Engineer: The target is a histidine-containing phosphotransfer protein from Malvaceae, and the binder is an antibody Fv with a heavy and a light chain, each numbered sequentially from its first residue.
Target sequence: MAASSSREALNRELMDIIRSMEQEGMVDFHFRMVHGMKETNGPYFFASLLPTFCRDSAETFRYLASALGQTVLNYHNLVELSIKIKGSASSIGACRMADACDAVQRAAERREDKESLVTALNAAKQVFVGVQEKMNTLVQLERRIISRETAGP
Starting heavy and light chains: VH: EVKLVESGGDLVKPGGSLKLSCAASGFSFDMNFMSWVRQTPDKRLEWVATISNIGNKKYYPDSVKGRFTISRDNAKNTLYLQMSSLKSEDTAMYYCARINLRGEPGMDYWGQGTTVTVSS VL: DIELTQSPSSLTVTAGEKVTMSCKSSQSLYKKLLDVDLLTWYQQKPGQPPKLLIYWASTRASGVPDRFTGSGSGRDFTLTISSVQAEDLAVYYCQNLDVSLITFGAGTKLELK

Predicted structure:
Amino acid sequence: MAASSSREALNRELMDIIRSMEQEGMVDFHFRMVHGMKETNGPYFFASLLPTFCRDSAETFRYLASALGQTVLNYHNLVELSIKIKGSASSIGACRMADACDAVQRAAERREDKESLVTALNAAKQVFVGVQEKMNTLVQLERRIISRETAGP
Amino acid sequence: EVKLVESGGDLVKPGGSLKLSCAASGFSFDMNFMSWVRQTPDKRLEWVATISNIGNKKYYPDSVKGRFTISRDNAKNTLYLQMSSLKSEDTAMYYCARINLRGEPGMDYWGQGTTVTVSS
Amino acid sequence: DIELTQSPSSLTVTAGEKVTMSCKSSQSLYKKLLDVDLLTWYQQKPGQPPKLLIYWASTRASGVPDRFTGSGSGRDFTLTISSVQAEDLAVYYCQNLDVSLITFGAGTKLELK
Repeated sequence: MAASSSREALNRELMDIIRSMEQEGMVDFHFRMVHGMKETNGPYFFASLLPTFCRDSAETFRYLASALGQTVLNYHNLVELSIKIKGSASSIGACRMADACDAVQRAAERREDKESLVTALNAAKQVFVGVQEKMNTLVQLERRIISRETAGP
Repeated sequence: EVKLVESGGDLVKPGGSLKLSCAASGFSFDMNFMSWVRQTPDKRLEWVATISNIGNKKYYPDSVKGRFTISRDNAKNTLYLQMSSLKSEDTAMYYCARINLRGEPGMDYWGQGTTVTVSS
Repeated sequence: DIELTQSPSSLTVTAGEKVTMSCKSSQSLYKKLLDVDLLTWYQQKPGQPPKLLIYWASTRASGVPDRFTGSGSGRDFTLTISSVQAEDLAVYYCQNLDVSLITFGAGTKLELK
């Protein structure tokens, strides 16, 4: 990009992306409230929270995939890992991801076969990849907004 | 069908303690914030406590802070309110309410309430 | 603390009349980063728990009839019932829905003559 955008234009772009995520059902209103916590938790709150969420989620998905790769499934472990991702997604307002992880949890609780669990996990991972792409864009925008705030006088 | 059923309301003396329960069904309990709201005899609504979906954040007004504790057991789909150092002004109908943050923000479902009376 | 003042405390009207009631906040309820007013209206009929009526100051909840209209912004909010019906007899409460600090107005009681 040859020219930088104003702080106001960047904020509008960031809010438009959040509204679009809400409209397609990827996040709920709680996600917008989490963004608003910047006012009480400082300018870097949102920009640090989203990468931490994505990194921790990716790690837990890797553990789930590894657990499903075992010859004998540990259903208790699958339930625990699914609850962890579901709780994290719900806490940030990533409602589509939370619903997908709930489906993995319920399949594991019912002791469904490996094929069924892999199908549910792949669906949840696909949702996570979509969420992660949007959150990376939001983080880039938020960092640019912060740069304009700290650069002005 | 979303259903919230409060229980545990009773007559207690000032300074006493009481634990309220709210049994939830018909929705993903562990994905929702939950609140206790009370209605005093003069029909005023007073917020009492809110707990996050996984229980890691709890909020209280100054009037009950330090005396009341909200908690939840997501494995049992149950919300709790532990009340201590009860005062006559705590006399009310206590409602359990779901805070919907998905689509239509608000307390979209309420139980029928359980009555707490604090009296000598 | 945010205080919500509702007026009038009660209204007695004839069926079919237009009714307007007020909720005034001690502080602005507009959240710039959220781009909404966190003002919610509830209807409570006798012997029932409150029911969600309006959220974000002006958006009707699902199943709420068109005769209910929320309006206002910042610190001044209004609930209007364009043509009151018998089933509208209730107490109406406004609420600041900030999950860290939730407050209710004292209510406006609507009665029929």
Every structure and every binding outcome discussed here is computed from a modelled interface, not measured. Trial 1 makes two light-chain replacements: Leu34Val in CDR-L1 and Thr59Asn in CDR-L2. What happens?

Analyst: The pair is far more likely to bind, by the model, and becomes the template. Light Leu34 lies on target Arg32 and Met33, and its backbone hydrogen-bonds to Arg32. Val34 keeps all of that and also reaches target Phe29. Light residue 59 has no steady target contact before or after. Elsewhere, heavy Asn53 gains contact with target Ser91 and the backbone of light Leu33 bonds to target His35, while light Val99 lets go of Met33. The smaller hydrophobic side chain may simply fit better here, though the trial doesn't separate the two replacements.

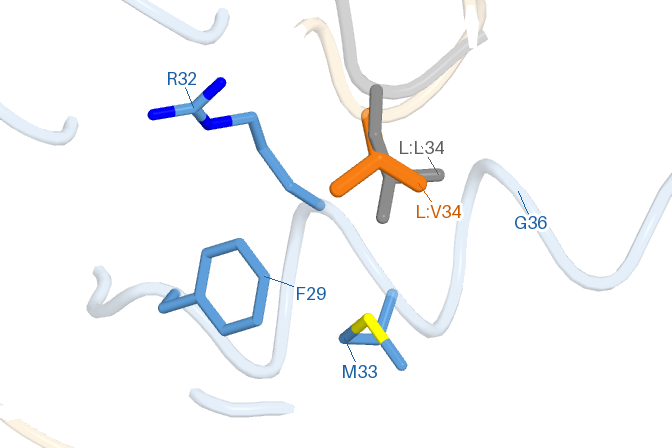
Light Leu34Val beside target Phe29, Arg32, Met33 and Gly36, with the old side chain in gray, the new one in orange and the target's residues in blue. Each close-up shows one of several predicted models, with close polar atoms joined by dashes; only those that persist from model to model count as bonds in the text.

Engineer: Trial 2 stays in CDR-L1 with light Lys32Tyr and Asp35Gln. Does the template change?

Analyst: No; the variant is predicted to bind far more weakly. In the template, light Asp35 forms a salt bridge with target Arg19, while light Lys32 only grazes Met15. Gln35 finds no steady partner, Tyr32 lands on target Ser88, and the whole modelled pose shifts. Glutamine is polar but uncharged, so the lost salt bridge probably contributes.

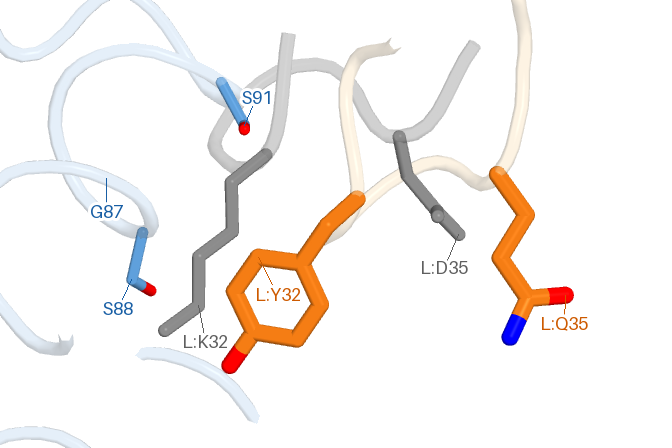
Light Lys32Tyr and Asp35Gln near target Gly87, Ser88 and Ser91, with the old binder laid onto the new pose.

Engineer: Trial 3 moves to the heavy chain: Asp30Ser in CDR-H1 and Arg102Lys in CDR-H3. One removes a charge, the other keeps it.

Analyst: Binding becomes far less likely, by the model, so the template stands. Heavy Asp30 pairs with target Lys86. Heavy Arg102 bridges to target Asp28 and Asp99 and also touches Cys95. The variant has no dependable modelled placement, so its new contacts can't be read. Serine cannot replace the charge of Asp30, which may matter; whether Lys102 also hurts is left open.

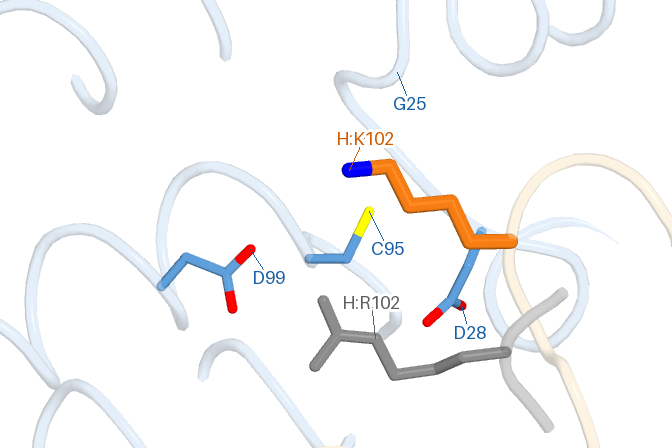
Heavy Arg102Lys near target Gly25, Asp28, Cys95 and Asp99.

Engineer: In trial 4, heavy Asp30 becomes methionine and, in CDR-H3, heavy Leu101 becomes tyrosine: Asp30Met and Leu101Tyr. How does that fare?

Analyst: It is predicted to bind far more weakly, and the template is kept. Two template contacts are at stake: the Asp30 salt bridge with target Lys86, and Leu101 resting on target His30. Methionine is uncharged, so it cannot form that salt bridge. Again the model settles on no reliable pose, and the effect of the larger Tyr101 can't be singled out.

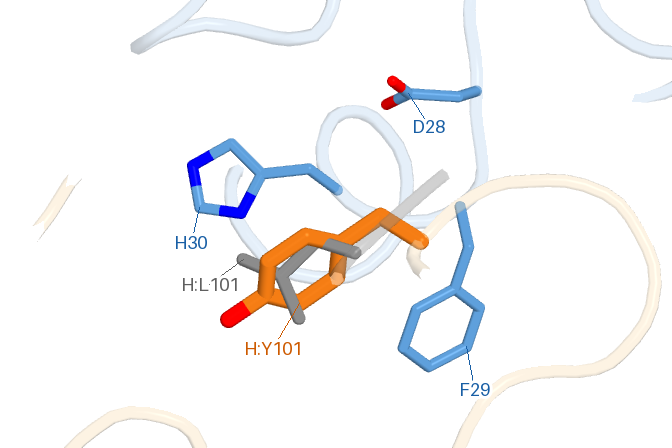
Heavy Leu101Tyr near target Asp28, Phe29 and His30.

Engineer: Trial 5 tries a smaller side chain at the same CDR-H3 position, Leu101Val, along with Tyr59Arg in CDR-H2, both heavy.

Analyst: By the model, this too is far less likely to bind, and nothing is carried forward. Heavy Tyr59 makes only a marginal contact with target Met37, whereas Leu101 covers His30. Valine is still hydrophobic but shorter, so it may cover His30 less well. With no trustworthy pose and a new charge at position 59, that remains a guess.

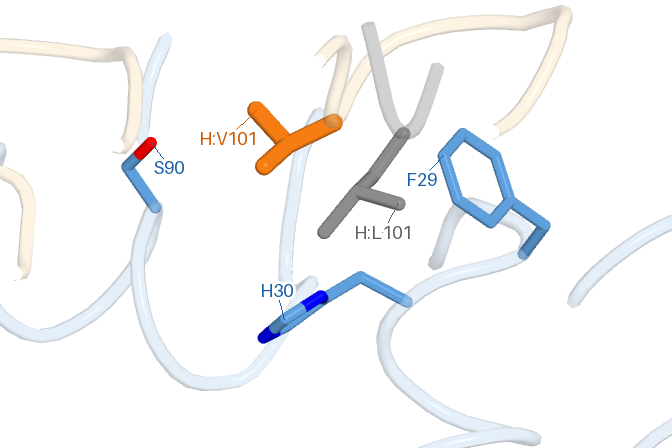
Heavy Leu101Val near target Phe29, His30 and Ser90.

Engineer: Trial 6 pairs heavy Ile54Leu in CDR-H2 with light Asp35Leu in CDR-L1. The first is a subtle change, the second is not.

Analyst: The result is a far weaker predicted binder, and the template remains. Heavy Ile54 sits against target Gly87, and light Asp35 holds Arg19 through its charge. Leucine at 35 cannot make a salt bridge, which is the likelier problem. Ile54Leu keeps both size and greasiness, but the variant has no firm pose to show how it behaves.

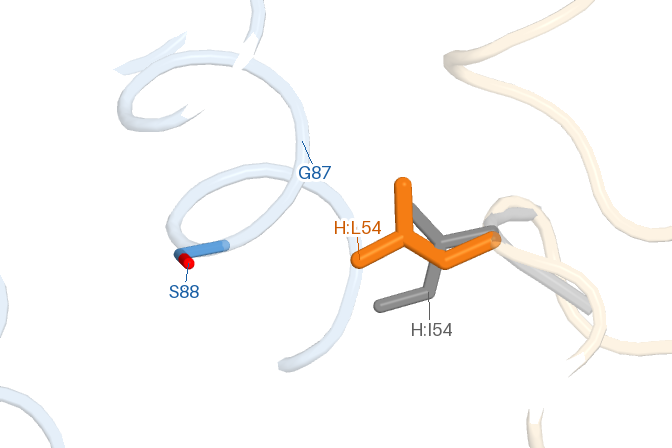
Heavy Ile54Leu near target Gly87 and Ser88, with the variant laid onto the earlier design's pose.

Engineer: Trial 7 replaces two neighbours in heavy CDR-H2: Asn53Tyr and Ile54Arg.

Analyst: The variant is less likely to bind, by the model, so neither replacement is kept. The side chain of heavy Asn53 hydrogen-bonds to the backbone of target Gly87 and touches Ser91. Tyr53 covers more, namely His30, Ser90 and Ser91, but loses that bond. Arg54 still lies on Gly87. Nearby, heavy Met31 gives up its contact and backbone hydrogen bond with Ser90. The added surface seemingly doesn't repay the lost hydrogen bonds.

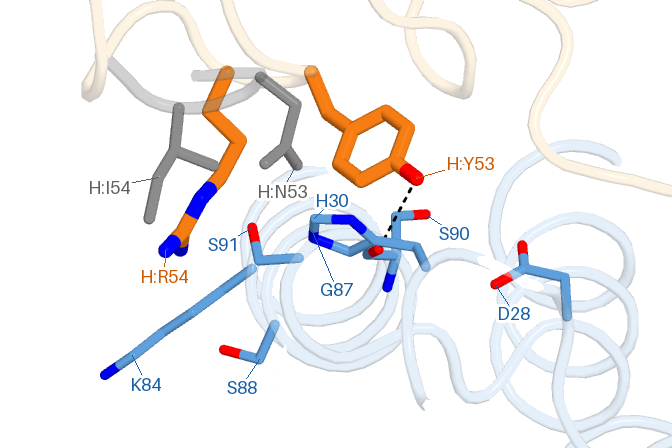
Heavy Asn53Tyr and Ile54Arg near target Asp28, His30, Lys84, Gly87, Ser88, Ser90 and Ser91.

Engineer: Trial 8 combines heavy Asp30Ser, seen before, with a new CDR-H3 replacement, heavy Pro105Arg.

Analyst: Predicted binding drops sharply, and the template is unchanged. Asp30 again loses its charge opposite target Lys86. Heavy Pro105 lies on target Phe29, an aromatic surface where a charged arginine may be less at home than a nonpolar side chain. No confident placement emerges, so the two effects can't be divided.

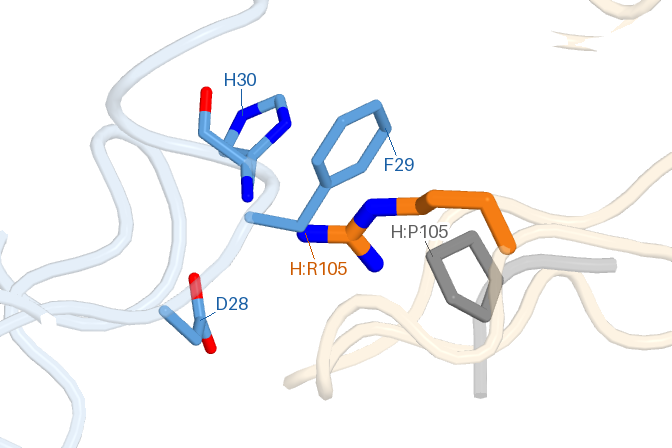
Heavy Pro105Arg near target Asp28, Phe29 and His30, with the variant laid onto the earlier design's pose.

Engineer: Trial 9 has heavy Ile54Gly in CDR-H2 and heavy Arg102Tyr in CDR-H3. Can an aromatic ring stand in for the arginine?

Analyst: Not here: the variant is predicted to bind more weakly, and the template holds. Gly54 has no side chain and makes no steady contact. Tyr102 ends up on target Arg32, His35 and Gly36, with a hydrogen bond to His35, in a different overall pose. Those contacts are real gains in the model, but an uncharged tyrosine cannot form the salt bridges Arg102 has with Asp28 and Asp99, a plausible cost.

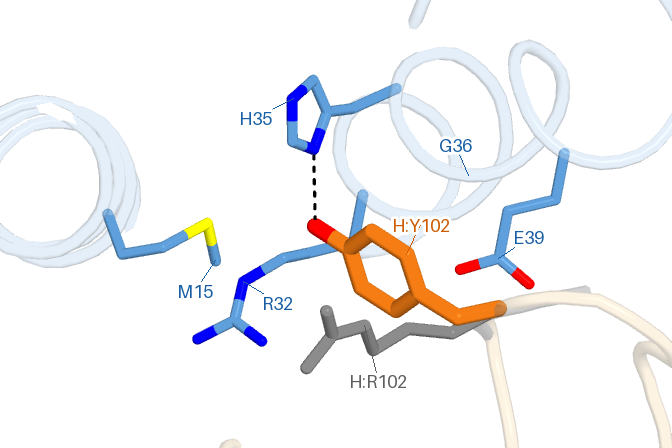
Heavy Arg102Tyr near target Met15, Arg32, His35, Gly36 and Glu39, with the old binder laid onto the new pose.

Engineer: Trial 10 introduces two tyrosines: heavy Pro105Tyr in CDR-H3 and light Leu33Tyr in CDR-L1.

Analyst: This pair is more likely to bind, by the model, and both replacements enter the template. Heavy Tyr105 stays on target Phe29, where two aromatic side chains can suit each other. Light Tyr33 keeps its backbone hydrogen bond to His35 and its contacts with His35, Lys38 and Glu39, losing only Gly36. Heavy Met31 also regains target Asp102, and light Leu38 reaches Met33. Which tyrosine helps more is unknown.

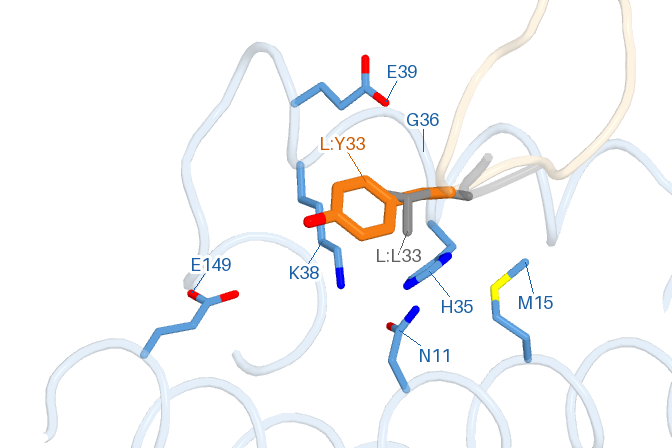
Light Leu33Tyr near target Asn11, Met15, His35, Gly36, Lys38, Glu39 and Glu149.

Engineer: From that template, trial 11 tests heavy Tyr105His and light Lys32Arg.

Analyst: The variant is predicted to bind more weakly, so Tyr105 and Lys32 stay. His105 still rests on target Phe29. Light Arg32, like the lysine before it, makes only slight contact, now with target Asn11 as well as Glu39. The contacts barely change and don't explain the drop; histidine's smaller, more polar ring is one possible factor.

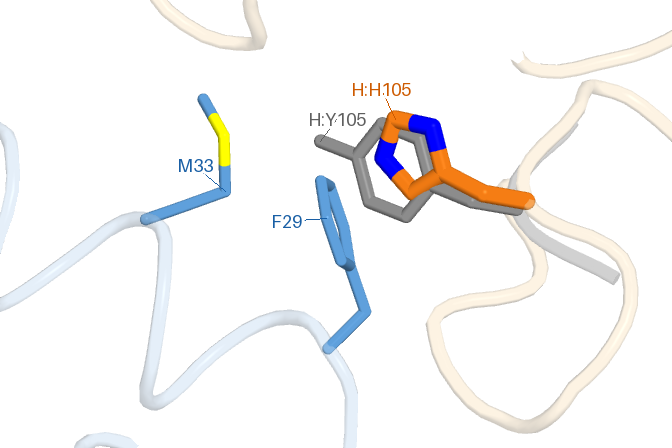
Heavy Tyr105His near target Phe29 and Met33.

Engineer: Trial 12 replaces both tyrosines: heavy Tyr105Met and light Tyr33Gln.

Analyst: Binding is far less likely, by the model, and both tyrosines remain. Together they cover target Phe29 on one side and His35, Lys38 and Glu39 on the other. Methionine and glutamine both lack an aromatic ring, which may be what is missed. The model gives no reliable pose, so neither loss can be weighed alone.

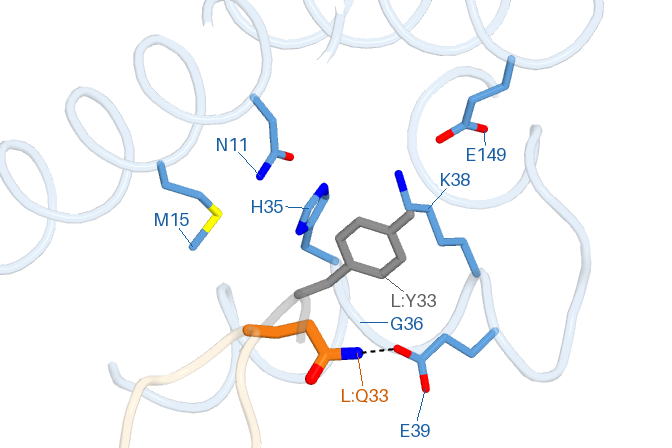
Light Tyr33Gln near target Asn11, Met15, His35, Gly36, Lys38, Glu39 and Glu149.

Engineer: Trial 13 returns to two earlier positions with heavy Ile54Tyr and light Asp35His.

Analyst: It is predicted to bind far more weakly, leaving the template as it is. Light His35 gives up the acidic group that pairs with target Arg19, a likely cost. Heavy Tyr54 is much bulkier than the isoleucine lying on Gly87, but without a dependable pose its fit can't be judged.

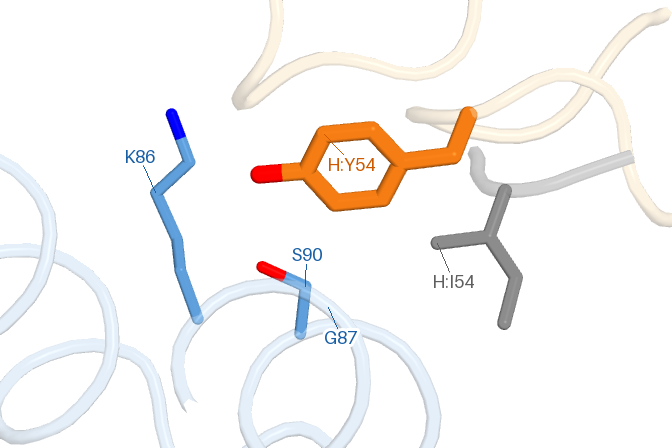
Heavy Ile54Tyr near target Lys86, Gly87 and Ser90.

Engineer: Trial 14 puts leucine back at light position 34, Val34Leu, and adds heavy Glu104Phe in CDR-H3.

Analyst: The predicted loss is large, and Val34 is retained. Yet Leu34 keeps every listed contact: target Phe29, Arg32 and Met33, plus the backbone bond to Arg32. Heavy residue 104 has no steady contact either way. The changes are nearby: light Tyr33 loses its backbone bond to His35 while touching Gly36, and light Leu38 leaves Met33. The larger leucine may disturb its neighbours, but Phe104 could share the blame.

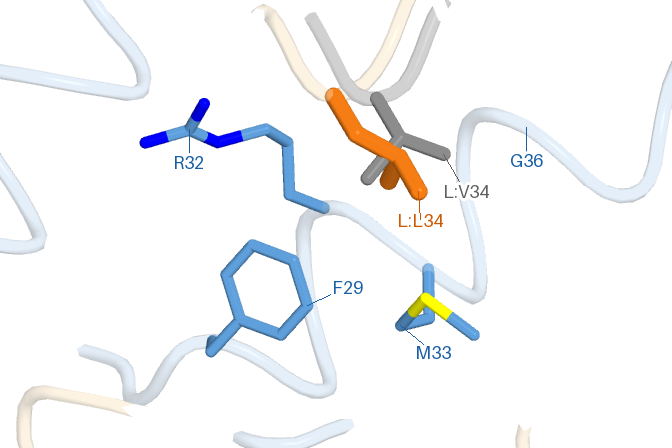
Light Val34Leu near target Phe29, Arg32, Met33 and Gly36.

Engineer: Trial 15 makes heavy Ser28Thr in CDR-H1 and light Asp35Glu in CDR-L1, the latter keeping the acid but lengthening it.

Analyst: The variant is more likely to bind, by the model, and both replacements are adopted. Light Glu35 keeps the salt bridge with target Arg19, adds one with Arg32 and touches Met15. The longer acidic side chain probably makes that extra reach possible. Heavy Thr28 only grazes Lys86 and Asp102, and heavy Tyr105 now also meets Met33.

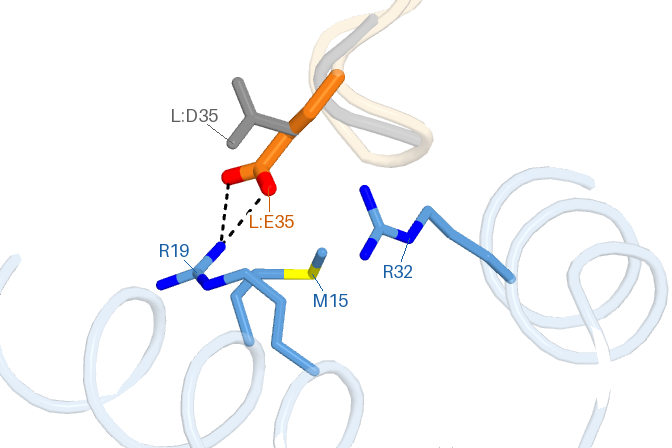
Light Asp35Glu near target Met15, Arg19 and Arg32.

Engineer: Which design is best overall, then?

Analyst: The trial 15 design, which is far more likely to bind than the start, by the model. It carries heavy Ser28Thr and Pro105Tyr, and light Leu33Tyr, Val34 in place of Leu34, Asp35Glu and Thr59Asn.
Final heavy and light chains: VH: EVKLVESGGDLVKPGGSLKLSCAASGFTFDMNFMSWVRQTPDKRLEWVATISNIGNKKYYPDSVKGRFTISRDNAKNTLYLQMSSLKSEDTAMYYCARINLRGEYGMDYWGQGTTVTVSS VL: DIELTQSPSSLTVTAGEKVTMSCKSSQSLYKKYVEVDLLTWYQQKPGQPPKLLIYWASNRASGVPDRFTGSGSGRDFTLTISSVQAEDLAVYYCQNLDVSLITFGAGTKLELK

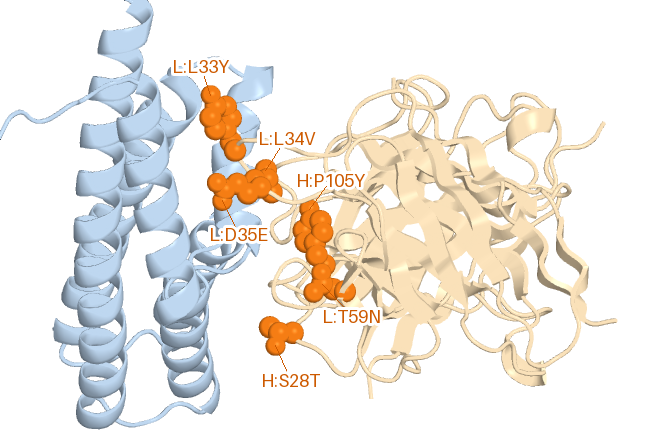
The whole final complex, with the target in pale blue, the binder in pale orange and the side chains that differ from the start as orange spheres.

Engineer: What does this target want from a binder?

Analyst: The predictions favor matched charges around a hydrophobic centre. At light 35 they favor an acid facing target Arg19, with glutamate also reaching Arg32; glutamine, leucine and histidine all come with large predicted losses. At heavy 30 they favor aspartate opposite Lys86, and serine or methionine is best avoided. Heavy 102 favors arginine near Asp28 and Asp99; lysine and tyrosine both sit in weaker predicted variants, so positive charge alone may not be enough.

For the hydrophobic centre, heavy 105 favors tyrosine on Phe29 over proline, histidine, methionine or arginine. Light 33 favors tyrosine near His35, Lys38 and Glu39, and light 34 favors compact valine over leucine. Heavy 101 favors leucine on His30, with neither valine nor tyrosine replacing it well. In CDR-H2, the predictions favor keeping Asn53, for its bond to Gly87, and Ile54 beside it.

Every trial changes two residues, so these are leanings for each position, not isolated effects. The doubt is greatest at heavy 54, whose replacements always accompany a change at another contact residue.